Client: The target is a bacterial Rrf2 family transcriptional regulator, with this sequence: MKLSTKGKYGLIAMTDLGKSYIRDNEEYIPLGSIANNRNISEAYLERLIAKLKRAGFVKTQRGALGGYCLAVSPNNITVSELLAILEGPLDVCGCGDNKSESCDTFDSCVSRVIGDEIAEKIREVIDHMTLDDLIKKQEVLEKRRNDGE

The starting minibinder is: SEAELERFRARVREIAAEVAAELGDGSLRLAEQQIDIAGNLRLRMKGSLAKRDPAEFERRAAAFIRVLLDN

Consultant: Every structure and binding outcome here is a computer prediction, not a measurement.

Client: Before I order M to T at position 45 with R to I at position 60, do they hurt binding?

Consultant: Yes, predicted binding suffers. In the starting design, our reference, the binder's M45 in helix 2 rests on the target's T78, and R60 in helix 3 on its V72. The shorter replacements may not reach, but the design has no reliable pose to check.

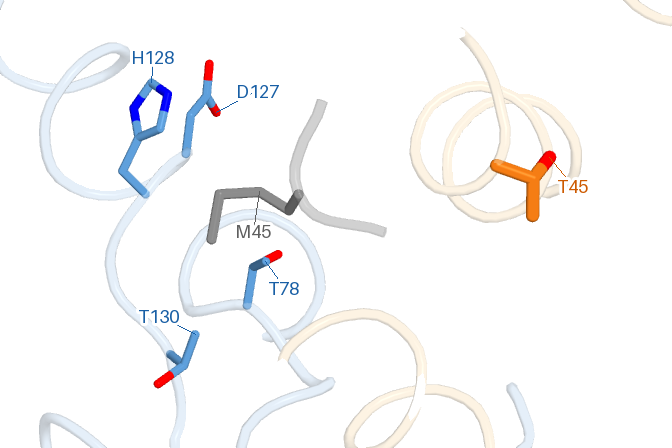
M to T at position 45, overlaid on the reference pose near target T78, D127, H128 and T130, with the old side chain gray, the new orange and target residues blue. Here and below, any dashes link polar atoms that lie close in one sampled model; some don't hold up in repeat predictions, and the text doesn't count them.

Client: Does L to T at position 41 with F to I at position 64 bind better or worse than the reference?

Consultant: Worse; predicted binding drops, and the pose becomes uncertain. The binder's L41 lies against target S80 and D127, while F64 covers target F57, E81 and I85. Both mutations remove nonpolar surface, so either could loosen the fit.

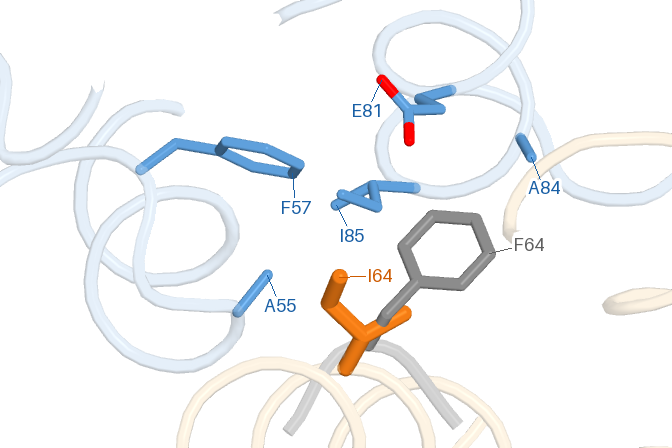
F to I at position 64, beside target F57, E81 and I85.

Client: I need at least the reference's binding. Does R to W at position 44 with F to L at position 64 clear that bar?

Consultant: No, it is predicted to fall short, with no dependable pose. The binder's R44 only grazes target D127 and H128. Tryptophan removes its charge, while leucine gives up the ring that meets target F57. I can't separate the two effects.

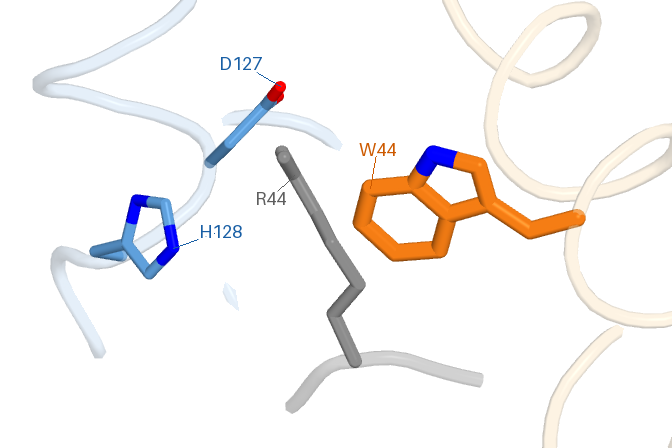
R to W at position 44, overlaid on the reference pose near target D127 and H128.

Client: How does affinity change with I to L at position 37, L to M at 41, F to M at 64 and L to D at 68?

Consultant: The prediction lowers it and leaves the placement unclear. The binder's I37 touches target A84, and L68 touches A84 and I85. Three mutations stay hydrophobic, but aspartate puts a charge against that nonpolar patch. It is a plausible culprit, though not tested alone.

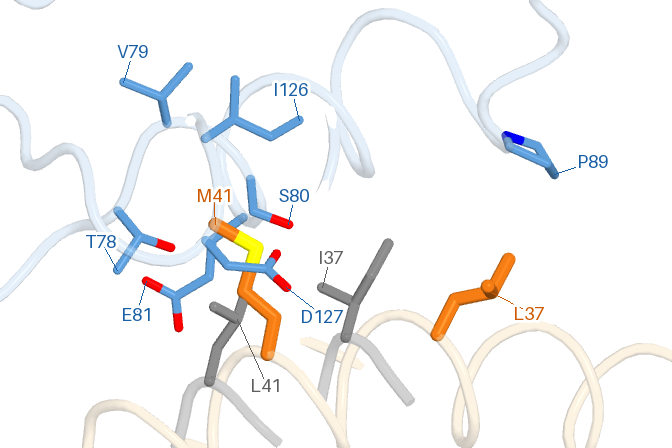
L to M at position 41 and I to L at 37, overlaid on the reference pose near target S80, E81 and D127.

Client: Say we engineer in M to S at position 45 and F to W at position 64. Gain, loss or no real change?

Consultant: A predicted loss, without a settled pose. Serine may not reach target T78, and tryptophan may crowd the space by target F57 and I85. Every replacement of the binder's F64 so far has lost, though always alongside other mutations.

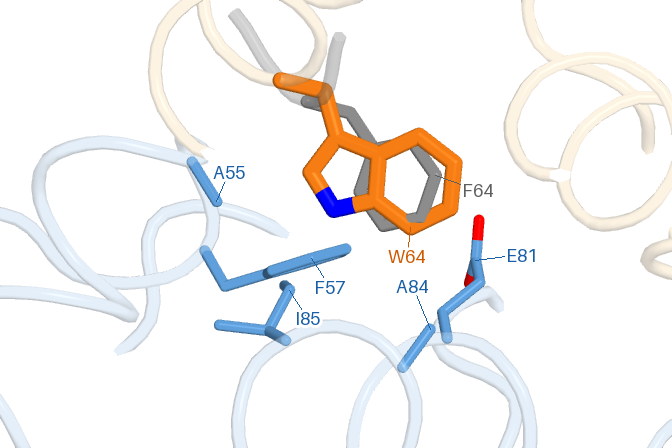
F to W at position 64, beside target A55, F57 and I85.

Client: Would N to K at position 40, on its own, hurt binding?

Consultant: Yes, binding is expected to suffer. The binder's N40, in helix 2, has no lasting contact to lose, and the lysine design has no trustworthy pose. The contacts don't explain this one.

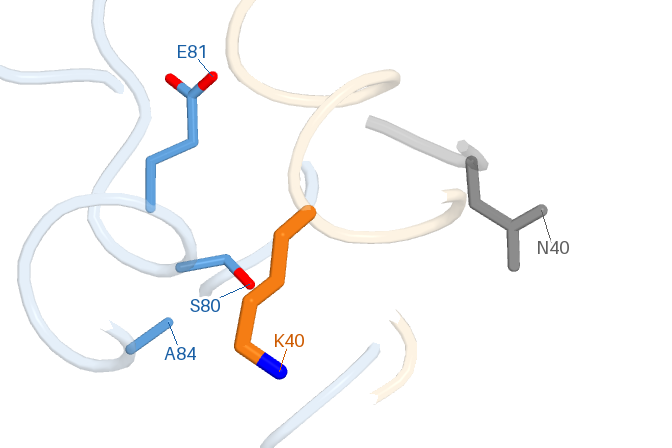
N to K at position 40, overlaid on the reference pose near target S80, E81 and A84.

Client: I'm weighing L to Y at position 41 with M to R at position 45. Better or worse than the reference?

Consultant: Better; predicted binding improves, and this becomes the reference. Where the binder's leucine met target S80 and D127, tyrosine lies against N76 and E81. R45 gives up methionine's contact with target T78 and just brushes N75. The broad ring may suit that surface, but the pair shares the credit.

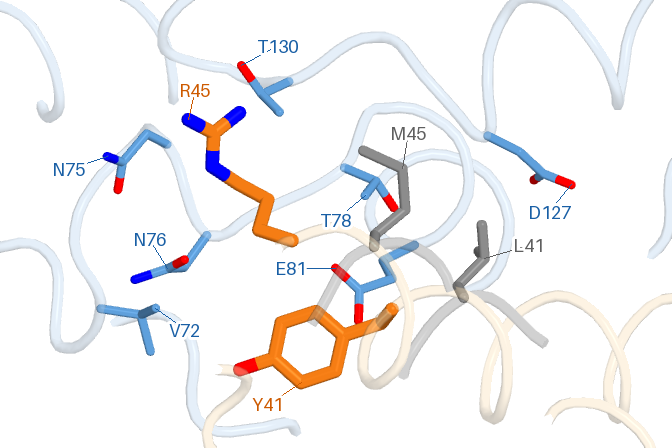
L to Y at position 41 and M to R at 45, near target N75, N76, T78 and E81.

Client: Does Q to G at position 33, N to D at 40, R to M at 42 and R to A at 44 at least match the new reference?

Consultant: No, it falls short in the prediction, and the binder shifts. Glycine loses Q33's contacts with target P89, L90 and R123, including a hydrogen bond to L90's backbone. D40 puts a negative charge near the target's acidic D127, A44 loses target H128, and position 42 has no steady contact either way. Binder Y41 gains target F57, and R45 bonds to target N76 and E81, apparently without making up the difference.

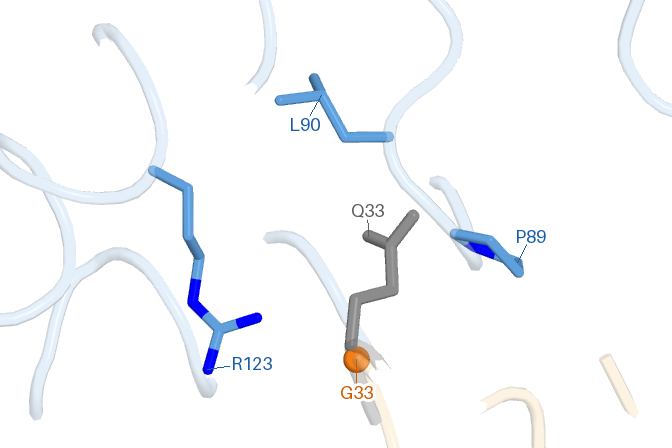
Q to G at position 33, beside target P89, L90 and R123.

Client: What does Q to L at position 33 alone do to affinity?

Consultant: It lowers predicted affinity sharply, and no convincing pose remains. Leucine is close to glutamine in size but has no amide to hydrogen-bond with the backbone of target L90. I infer that this bond helps anchor helix 2, since glycine lacks it too.

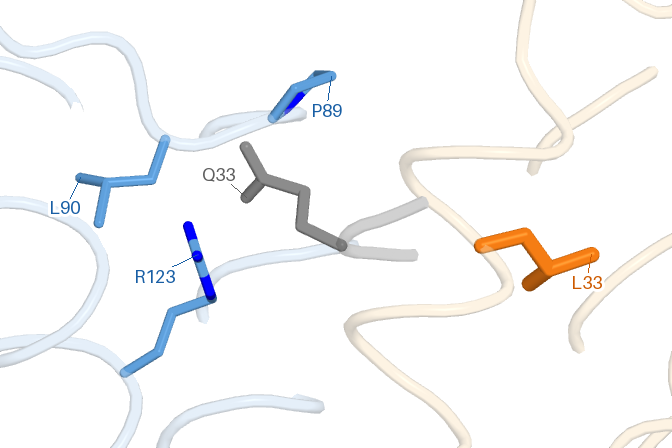
Q to L at position 33, overlaid on the reference pose near target P89, L90 and R123.

Client: With N to D at position 71, is it gain, loss or no real change?

Consultant: No real change is predicted. The binder's last residue trades a hydrogen bond with target K51 for a salt bridge with the same lysine. At a chain end, probably exposed to water, the two may be worth about the same. The reference keeps N71.

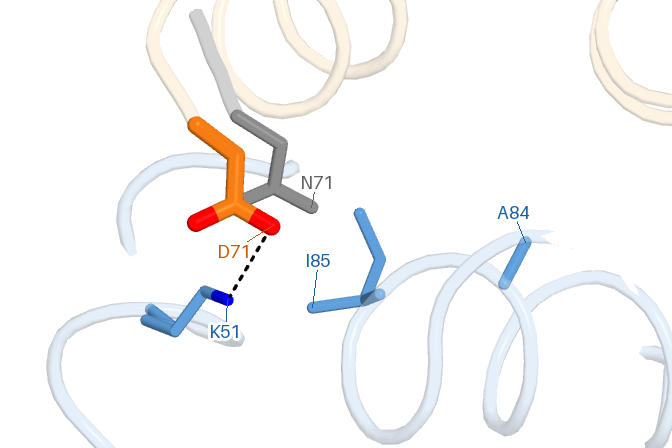
N to D at position 71, beside target K51, A84 and I85.

Client: Before Y to D at position 41 goes on the order sheet, does it hurt?

Consultant: Yes, modelled binding suffers badly, and the pose is unresolved. The binder's Y41 lies against target N76 and E81. Aspartate removes the ring and would put a negative charge near that glutamate, so lost packing and repulsion are both plausible.

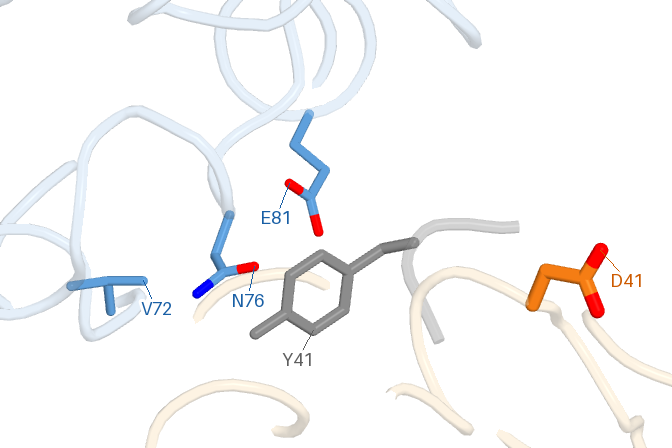
Y to D at position 41, overlaid on the reference pose near target V72, N76 and E81.

Client: Is N to K at position 40 better or worse on the current reference?

Consultant: Better; computed binding improves, and we carry it forward. The binder's N40 only skimmed target D127, whereas lysine forms a salt bridge with it. Binder Q34 also gains target P89 and Y41 gains F57, although I37 loses S80 and D36 comes near the like-charged D127. This same mutation hurt the starting design, so its value seems to depend on Y41 and R45, perhaps through how they seat helix 2.

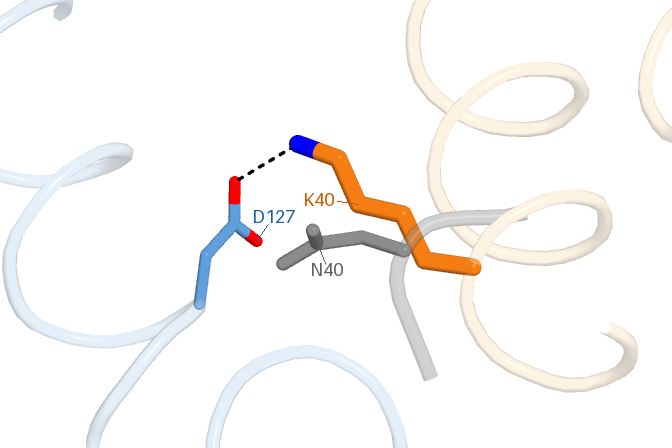
N to K at position 40, beside target D127.

Client: Does I to T at position 37, K to G at 40, R to Q at 45 and G to E at 47 clear the reference's bar?

Consultant: No, it is predicted to fall far short, with no credible pose. In the reference, I37 touches target E81 and A84, K40 pairs with target D127, and R45 now bonds to target E81 and N76's backbone. G47, in a loop, has no steady contact. Removing two salt bridges and adding an acid could explain the drop, but no mutation is isolated.

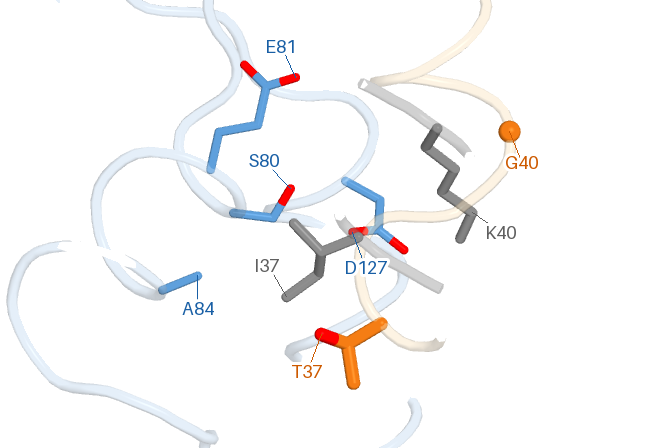
I to T at position 37 and K to G at 40, overlaid on the reference pose near target E81, A84 and D127.

Client: How do Q to L at position 34 and K to N at position 40 change affinity?

Consultant: They lower it greatly in the prediction, leaving the pose in doubt. The binder's Q34 rests on target P89, and asparagine at 40 cannot keep the salt bridge to target D127. That reversal undoes an earlier gain, though leucine may add to the damage.

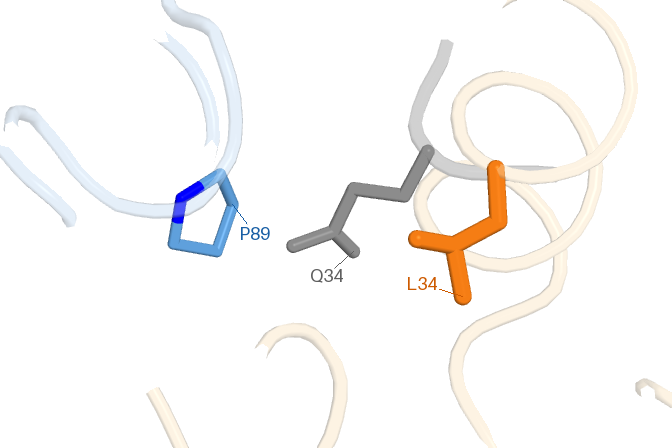
Q to L at position 34, beside target P89.

Client: Say we make A to R at position 10, L to R at 28, I to T at 37 and R to M at 42. Gain, loss or no change?

Consultant: A predicted gain, making this the reference. The binder's I37 lay against target E81 and A84; threonine instead hydrogen-bonds to target R123. The other three positions have no steady target contact before or after. The new bond is the visible change, but the others could act through the fold or overall charge. T37 and M42 each appeared in a losing design, so a group's result doesn't judge each member.

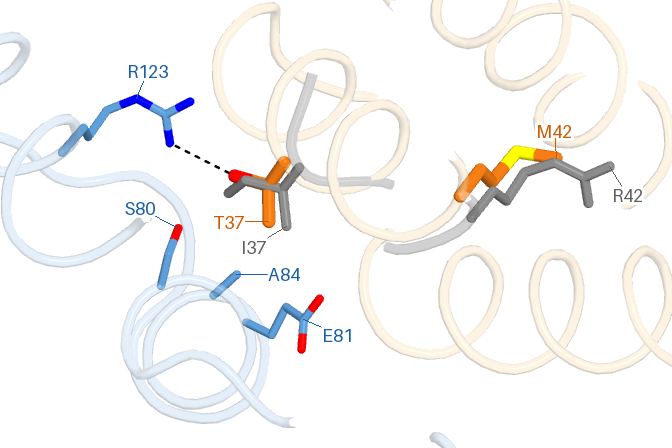
I to T at position 37 and R to M at 42, near target E81, A84 and R123.

Client: Do A to R at position 21 and A to S at position 61 hurt binding?

Consultant: No, they are predicted to help, and both join the reference. Neither site, in binder helices 1 and 3, contacts the target steadily before or after. Elsewhere, binder R44 gains a salt bridge with target E81, and N71 a hydrogen bond to target I85's backbone. Any effect seems indirect, and the contacts don't show how it arises.

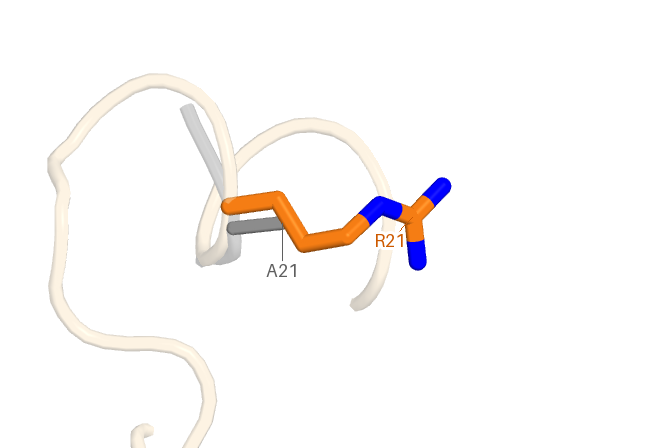
A to R at position 21, with no target residue close enough to draw.

Client: Would D to P at position 36 with K to E at position 40 bind better or worse?

Consultant: Much worse, by prediction. The binder's D36 pairs with target R123 and K40 with target D127, though each also sits near a like charge. Both replacements lose contact. The binder shifts, Q33 loses its packing on target P89 and L90, and T37 loses R123. Proline probably disturbs helix 2, and glutamate would repel D127.

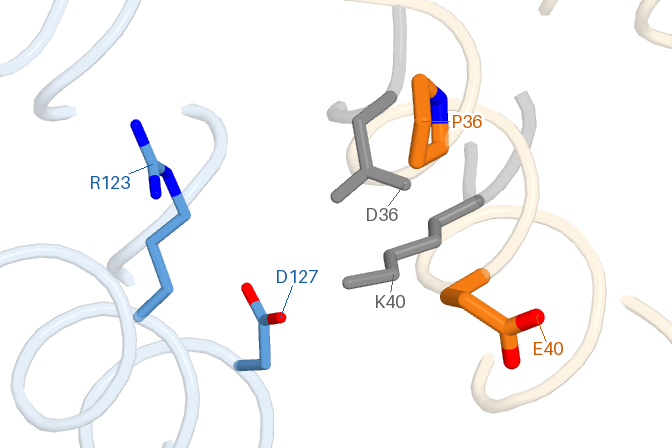
K to E at position 40 and D to P at 36, near target R123 and D127.

Client: Does D to L at position 36 with R to E at position 44 keep up with the reference?

Consultant: No, predicted binding falls far short, and no pose is reliable. Leucine cannot keep D36's salt bridge to target R123. The binder's R44 rests on target T78 and pairs with E81, which glutamate would likely repel. Either could be responsible.

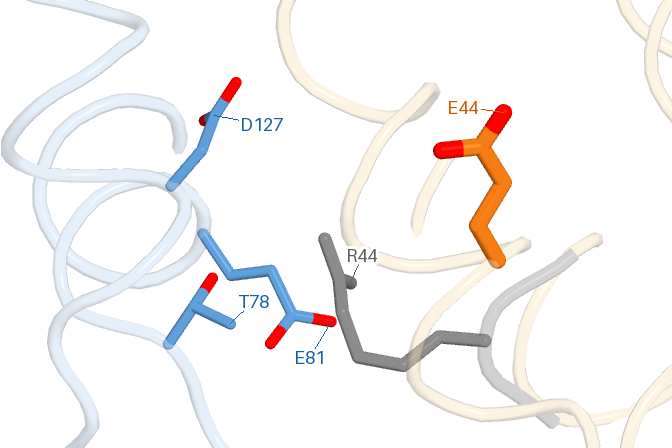
R to E at position 44, overlaid on the reference pose near target T78, E81 and D127.

Client: Which design is best overall?

Consultant: The reference that added R21 and S61. It is predicted to bind far better than the start, with a confidently modelled interface: SEAELERFRRRVREIAAEVARELGDGSRRLAEQQIDTAGKYMLRRKGSLAKRDPAEFERRSAAFIRVLLDN

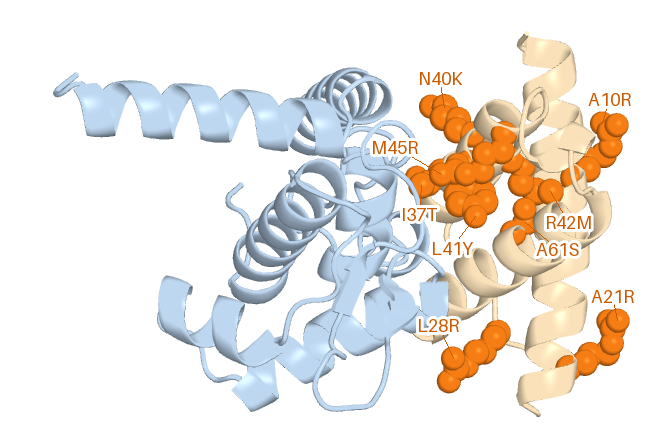
The final complex, with the target pale blue, the binder pale orange and side chains that differ from the start as orange spheres.

Client: So what does this target want from a binder?

Consultant: On binder helix 2, the predictions favor polar and charged partners: an amide at 33 for target L90's backbone, aspartate at 36 and threonine at 37 for target R123, and arginines at 44 and 45 for target E81. They favor tyrosine at 41 against target F57 and E81, and lysine at 40 for target D127 once Y41 and R45 are in place.

On helix 3, they favor keeping hydrophobic F64, V67 and L68 over the target's A55, F57, A84 and I85, though V67 is never varied. Position 71 accepts asparagine or aspartate for target K51.

They most clearly disfavor leucine at 33 and aspartate at 41. On evidence from combined mutations only, they also argue against acids at 40, 44 or 68, proline at 36 and replacing F64.